# Tuning a nanobody against a viral DUF4268 protein

The target is a DUF4268 domain-containing protein from a viral metagenome, possibly just one domain of it: MNKTSKKDFDFFVAETSYWLVRLNLQDYGVVFVHMELESEKTQAWVEVSLKDKIATFGLSVDWDWMTPSNYYLSKSAFHECCELMLYKLHDSLTKFYSYKYVNEMRHEVIRTLESVLFEPYWNEKEKKRKRK

The starting binder is a 119-residue nanobody (VHH): QVQLQESGGGLVQSGGSLRLSCAASRNILSFPVMGWYRQAPGNQRELVASISRYGDTKYVDSVKGRFTISRDIAENTVYLQMNSLNPEDTAVYYCKGDRALYGIASAYWGKGTQVTVSS

Predicted starting complex, target first:
């Protein structure tokens, strides 16, 4: 069973903060937590109040079989920022379409953003690290 | 304040079915996860089933294939359909919502509804 450390959490926070700027999400008040939600098994999550303009990003302690490498911590941070970006759209669409359909649409958008934004970012970050 | 109110419990014969409802006073999608727990006399409260904001479900092994968690977002209600009940399912069933929105973990519990399965 893999567990995330305090260093992993600090890195997750830094990467999340970077993507909040890149995706124009800075108008949210942001809170970070490093904890386990008892009845849910996920690597990371975001909880949103649109009314209060607050977003809470959580990093789970238990990652089960997945190693909390810097790549996966950073990708998780990016993924949850995308979830925040699409939060209002998702809620609006589920009034008219099935939840399963909207989930599939949302994940298709996020996978595209991961490919065109996150992966190039990570590749450049790895190139810079290797030159040193 | 968030209020959760369970209903649908009662007495049923072994092999029977019940459907529990959990009505929330707040939009159920505001919880990253909601779930059903149960507590038999003298035991610790245990998770039975959970559903994430995005509809992903989890079940304890003893109820897989017999119980189904679902929800009606428009009615702010979470359900637990319980089929093929046996006496070991006898317990008080509780609805729970978990939040950490302001950096402090908060758990919201209903008052519980009794389920009794006779032989």
């Amino acid at each position: 069973m893999n567990k995330t450390s305090k260093k992993d959490f600090d890195f997750f926070v830094a990467e999340t903060s970077y993507w909040l700027v890149r995706l124009n999400l800075q108008d949210y008040g942001v809170v970070f937590v490093h904890m386990e939600l008892e009845s849910e098994k996920t690597q990371a999550w975001v909880e949103v109040s649109l009314k209060d303009k607050i977003a809470t990003f959580g990093l789970s302690v238990d990652w089960d079989w997945m190693t909390p490498s810097n790549y996966y911590l950073s990708k998780s941070a990016f993924h949850e920022c995308c979830e925040l970006m699409l939060y209002k759209l998702h809620d609006s669409l589920t009034k008219f379409y099935s939840y399963k359909y909207v989930n599939e649409m949302r994940h298709e958008v996020i996978r595209t953003l991961e490919s065109v934004l996150f992966e190039p970012y990570w590749n450049e970050k790895e190139k810079k690290r290797k030159r040193k | 304040q968030v209020q959760l109110q369970e209903s649908g419990g009662g007495l049923v014969q072994s092999g029977g079915s019940l459907r529990l409802s959990c009505a929330a006073s707040r939009n159920i999608l505001s919880f990253p996860v909601m779930g059903w727990y149960r507590q038999a006399p003298g035991n610790q409260r245990e998770l039975v089933a959970s559903i994430s904001r995005y509809g992903d479900t989890k079940y304890v092994d003893s109820v897989k294939g017999r119980f189904t968690i679902s929800r009606d977002i428009a009615e702010n209600t979470v359900y637990l359909q319980m089929n093929s009940l046996n006496p070991e399912d006898t317990a008080v069933y509780y609805c729970k919502g978990d939040r950490a929105l302001y950096g402090i973990a908060s758990a919201y519990w209903g008052k519980g509804t009794q389920v009794t399965v006779s032989s």

The site has three parts: strands carrying M35, W45, E47 and I54, an acidic loop running from E36 to T42, and a helix presenting Y99, N103 and R106. The nanobody meets it with its three binding loops (CDR1, CDR2 and CDR3) and a few framework residues. Numbering is sequential along each chain, with no antibody scheme applied.

All structures and outcomes here come from a model's predictions, and none is measured. Each mutant is compared with the parent sequence, meaning the best design up to that point.

## 1. Position 33

The first mutant changes V to I at position 33, in CDR1, and ranks lower than the parent sequence. The binder's valine rests against S39 and E40 in the target's acidic loop. Isoleucine is only one carbon larger, yet the model cannot place the mutant with confidence. The fit may be tight here, though there is no reliable structure to show a clash.

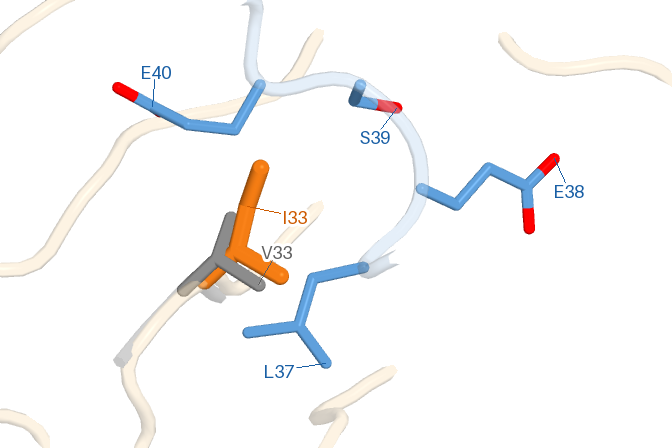
V to I at position 33 beside target L37, E38, S39 and E40, with the old side chain in gray, the new one in orange and target residues in blue. Dashes in these pictures mark polar contacts in a single prediction; the text follows the consensus of the predictions, so the two can differ.

## 2. Position 99

Replacing R with N at position 99, in CDR3, gives a mutant that underperforms in silico. The arginine forms a salt bridge with target E47. Asparagine is shorter and neutral, so it cannot supply that charge pairing, a plausible reason why no dependable binding pose emerges.

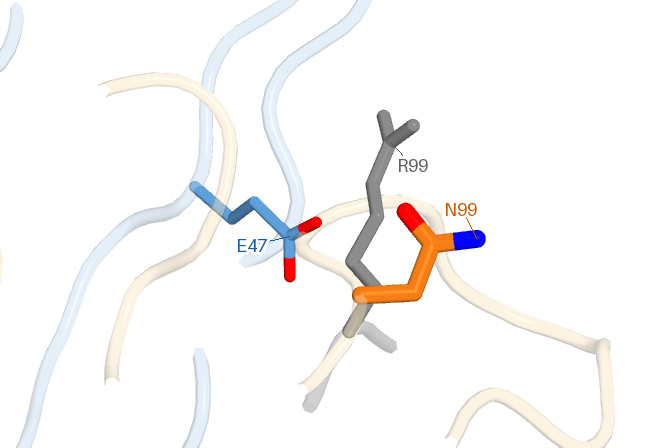
R to N at position 99, laid onto the earlier design's pose near target E47.

## 3. Position 102

With Y to F at position 102, also in CDR3, the nanobody is less likely to bind, by the model. Tyrosine lays its ring against target I54 and hydrogen-bonds to target D52. Phenylalanine keeps the ring but lacks the hydroxyl. The mutant's placement is uncertain, which suggests that the polar tip helps locate this loop.

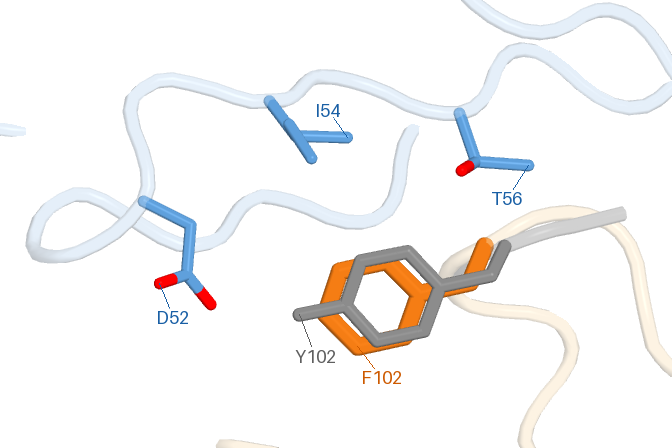
Y to F at position 102, with target D52, I54 and T56.

## 4. Positions 30, 54 and 99

This mutant combines S to Y at position 30, Y to F at position 54 and R to D at position 99. It ranks lower.

In the parent sequence, binder S30 only grazes target E47. Binder Y54, in CDR2, hydrogen-bonds to target E83 and packs against E83, H90 and R106. The replacements add bulk at 30, remove a hydroxyl at 54 and put a negative charge where R99 pairs with target E47. Repulsion is a reasonable suspect, but with simultaneous changes and no trustworthy pose, the cause stays open.

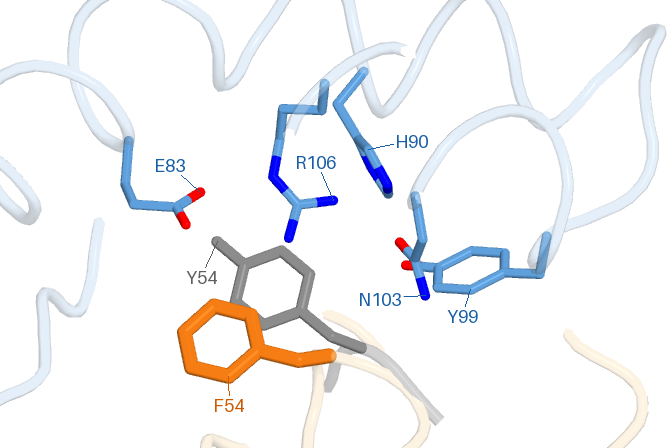
Y to F at position 54, laid onto the earlier design's pose among target E83, H90, Y99, N103 and R106.

## 5. Position 54

Y to W at position 54 ranks about level with the parent sequence, which stays in place. Tryptophan preserves the packing against target E83, H90 and R106, but loses both the hydrogen bond to E83 and a backbone hydrogen bond to N103. Those bonds appear dispensable, at least when a large ring covers the same surface.

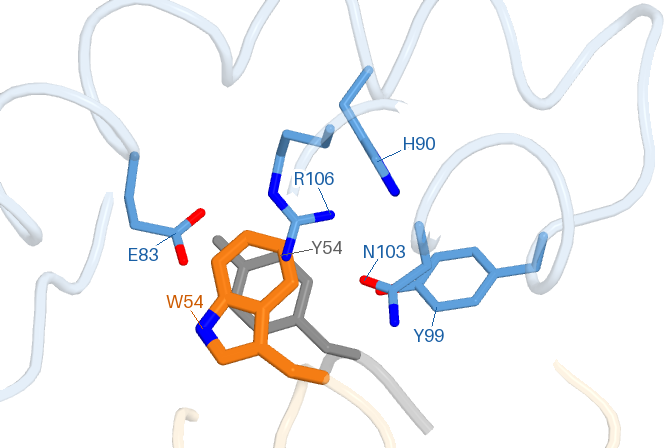
Y to W at position 54, with target E83, H90, Y99, N103 and R106.

## 6. Position 52

Changing S to N at position 52, in CDR2, produces a mutant that outperforms the parent sequence in silico. Serine hardly reaches target E40, whereas the longer asparagine packs against it and forms a hydrogen bond. An amide is a natural hydrogen-bond donor for an acidic loop.

Elsewhere, the binder's framework Y37 gains a hydrogen bond to target S39 and its L47 packs against the same serine, while binder L29 eases away from target Y99. The gain may therefore come from a closer seating on the loop. N52 is carried forward.

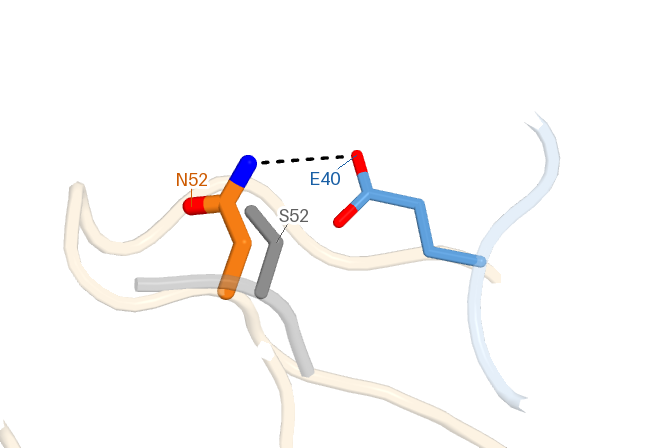
S to N at position 52, next to target E40.

## 7. Position 33

V to I at position 33, now alongside N52, ranks far lower. In this parent sequence the valine touches target L37 as well as S39 and E40. Once more the isoleucine mutant has no convincing pose, consistent with little spare room in this particular arrangement.

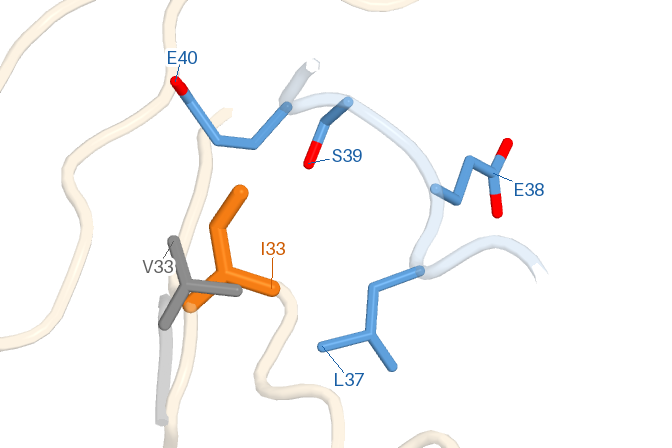
V to I at position 33, with target L37, E38, S39 and E40.

## 8. Position 102

Y to F at position 102 also returns on the N52 background, and underperforms by a wide margin. The tyrosine here hydrogen-bonds to target D52, packs on I54 and makes a backbone hydrogen bond to T56. Phenylalanine could in principle keep the packing and the backbone bond, so the model's failure to settle on a pose again points to the hydroxyl.

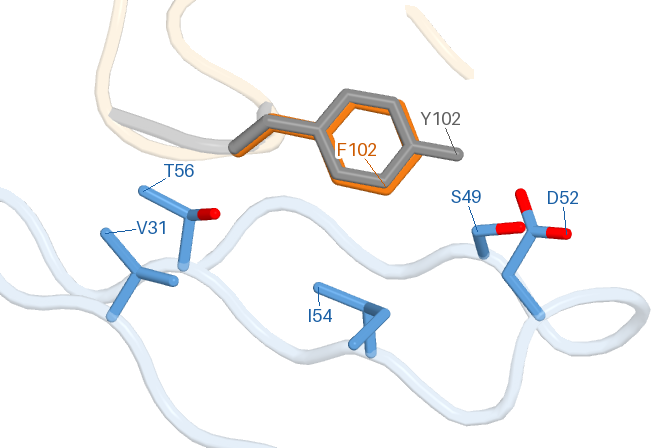
Y to F at position 102, with target V31, S49, D52, I54 and T56.

## 9. Position 105

A mutant with A to L at position 105, in CDR3, is less likely to bind, by the model. Alanine's methyl group sits against target M35. Leucine would suit methionine chemically, but the predicted complex becomes unreliable. Perhaps the larger side chain does not fit, or it alters the shape of the loop.

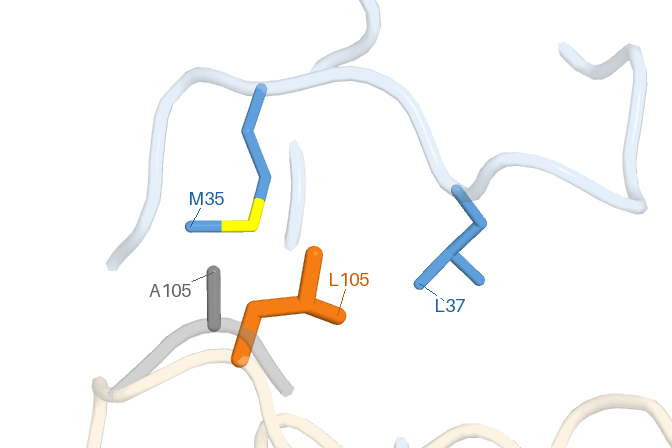
A to L at position 105, near target M35 and L37.

## 10. Position 54

Y to R at position 54 ranks far below the parent sequence. The tyrosine hydrogen-bonds to target E83 and lies against H90 and R106. Arginine might pair with E83, but it also brings a positive charge toward R106. That repulsion could explain the result, although the mutant's own contacts cannot be predicted with confidence.

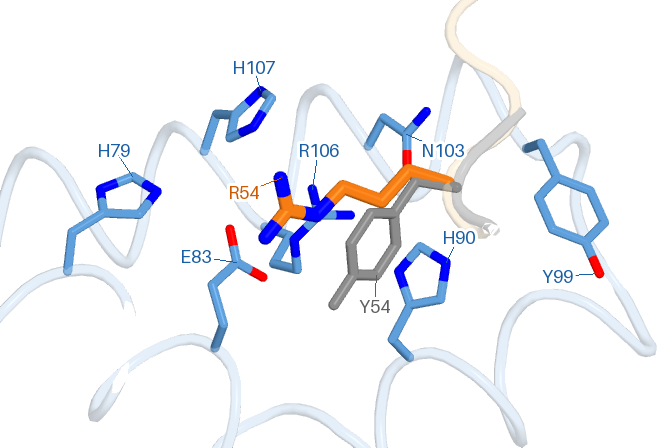
Y to R at position 54, laid onto the earlier design's pose among target H79, E83, H90, Y99, N103, R106 and H107.

## 11. Position 54

The next replacement, Y to Q at position 54, underperforms in silico. Glutamine can form hydrogen bonds, but it has neither a ring to pack against target H90 and R106 nor a charge to attract the arginine. Its pose is unresolved. Set beside the tryptophan result, this hints that hydrogen bonding alone is not enough here.

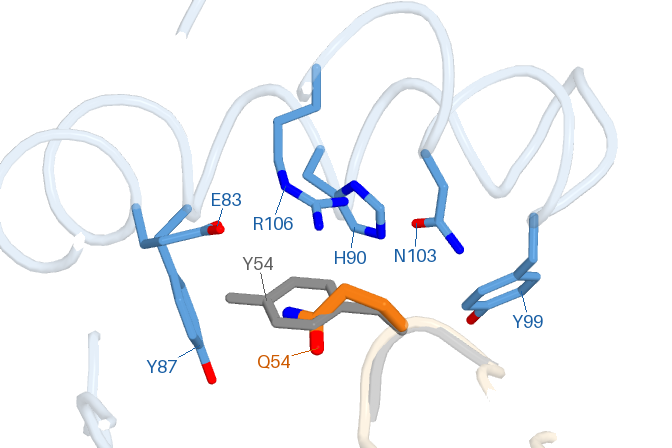
Y to Q at position 54, laid onto the earlier design's pose among target E83, Y87, H90, Y99, N103 and R106.

## 12. Position 29

With L to A at position 29, in CDR1, the design ranks higher. Leucine only brushes target Y87 and Y99 in the parent sequence, and alanine keeps just a faint contact with Y87.

The new contacts appear in CDR3. Binder D98 hydrogen-bonds to the backbone of target S39, while binder L101 packs on target V48 and makes a backbone hydrogen bond to T56. The local contacts do not explain the gain, but trimming a little-used side chain may let the nanobody settle differently. A29 joins N52 in the parent sequence.

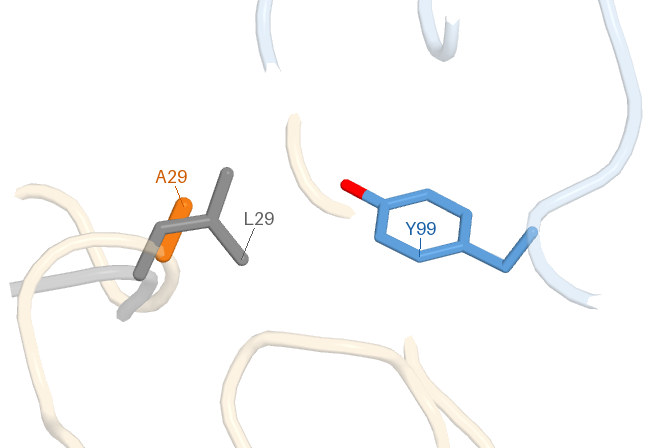
L to A at position 29, near target Y99.

## 13. Positions 29, 96 and 102

Together, A to H at position 29, K to I at position 96 and Y to S at position 102 leave the mutant much less likely to bind, by the model.

Histidine restores bulk where alanine skims target Y87. Isoleucine cannot make the salt bridge that binder K96, in CDR3, forms with target E38. Serine lacks the ring that packs on target I54 and is probably too short to reach D52. No credible pose is found, and any of these changes could contribute.

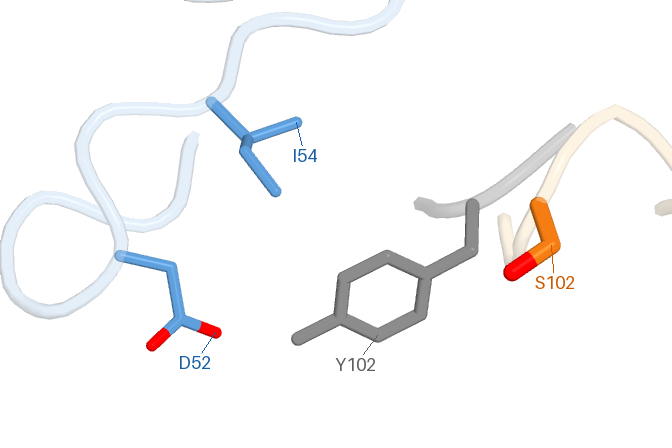
Y to S at position 102, laid onto the earlier design's pose beside target D52 and I54.

## 14. Positions 33, 54 and 98

This mutant carries V to I at position 33, Y to D at position 54 and D to K at position 98. It ranks far higher than the parent sequence.

Binder D98, in CDR3, hydrogen-bonds to target S39 but sits close to E38, which shares its negative charge. Lysine turns that mismatch into a salt bridge with E38 and also hydrogen-bonds to the backbone of E36. At position 54, aspartate gives up tyrosine's packing and hydrogen bonds for a salt bridge with target R106. Both replacements put an opposite charge beside a charged target residue.

The surrounding contacts shift too. Binder N52 now hydrogen-bonds to target T42, R53 reaches the backbone of target V46, and A29 packs against target Y99. Binder Y37, L47 and S50 lose contacts with target S39. The new I33 packs on target L37 and S39 but lacks valine's contact with E40.

This rearrangement may be why isoleucine is accommodated after twice ranking lower alone, but it does not show that isoleucine helps. Charge matching is an appealing explanation for the gain, though no replacement can be credited separately. All three are carried forward.

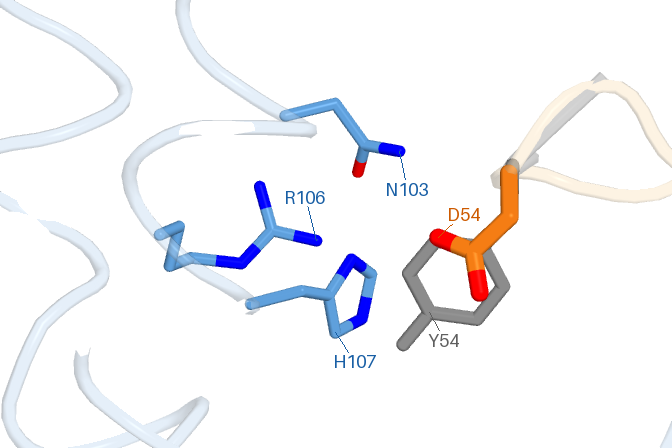
Y to D at position 54, with the old binder laid onto the new pose near target N103, R106 and H107.

## 15. Position 96

K to R at position 96 underperforms heavily in silico. Lysine and arginine both form a salt bridge with target E38, so the contacts do not account for the drop. One possibility is that arginine's broader head fits poorly where binder K98 also engages E38.

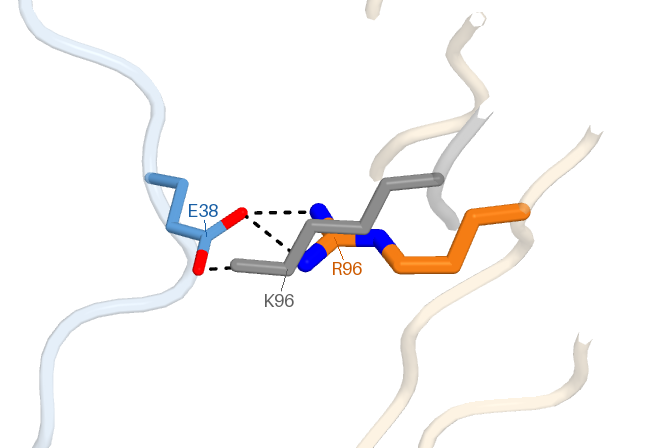
K to R at position 96, beside target E38.

## 16. Position 50

Replacing S with H at position 50, in CDR2, makes the nanobody less likely to bind, by the model. Serine scarcely contacts target E38, while histidine hydrogen-bonds to its backbone and packs on S39. However, binder A100 loses its packing against target M35. The larger side chain may win local contacts at the expense of CDR3's fit, and the parent sequence is kept.

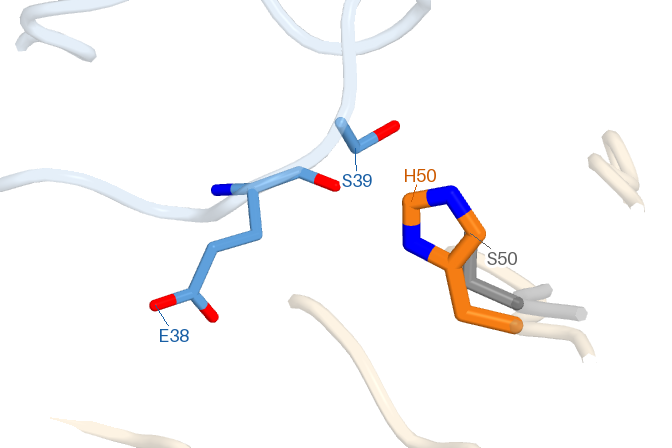
S to H at position 50, with target E38 and S39.

## The final design

The best design overall is mutant 14, which ranks far above the starting nanobody and has a confidently predicted interface. It differs from the start by L to A at position 29, V to I at 33, S to N at 52, Y to D at 54 and D to K at 98.

Its sequence is: QVQLQESGGGLVQSGGSLRLSCAASRNIASFPIMGWYRQAPGNQRELVASINRDGDTKYVDSVKGRFTISRDIAENTVYLQMNSLNPEDTAVYYCKGKRALYGIASAYWGKGTQVTVSS

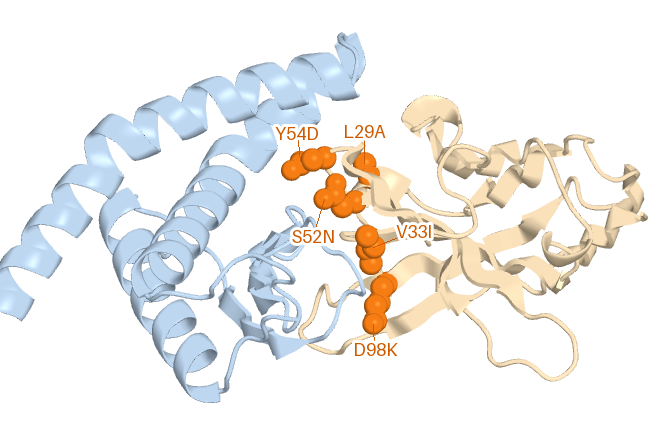
The whole final complex, with the target in pale blue, the binder in pale orange and the side chains that differ from the start as orange spheres.

## What this target wants from a binder

At the acidic loop, the predictions favor positive charge and hydrogen-bond donors. Lysines at binder positions 96 and 98 pair with target E38, and asparagine at 52 hydrogen-bonds to T42. Charge alone seems insufficient, since arginine at 96 ranks far lower.

Along the strands, they favor a closely fitted CDR3. Binder A100 and L101 make backbone hydrogen bonds to target E47, while Y102 offers a ring to I54 and a hydroxyl to D52. In CDR1, binder P32 and I33 cover target L37. Arginine at binder position 99 is worth keeping, although its early salt bridge is not among the final contacts.

At the helix, the best design uses a small alanine at position 29 against target Y99 and an aspartate at 54 opposite R106. Tyrosine and tryptophan are comparable at 54 in the earlier arrangement, and aspartate is supported only together with I33 and K98.

The predictions argue against arginine or glutamine at 54, losing the hydroxyl at 102, extra bulk at 50 or 105, and isoleucine at 33 without its accompanying replacements.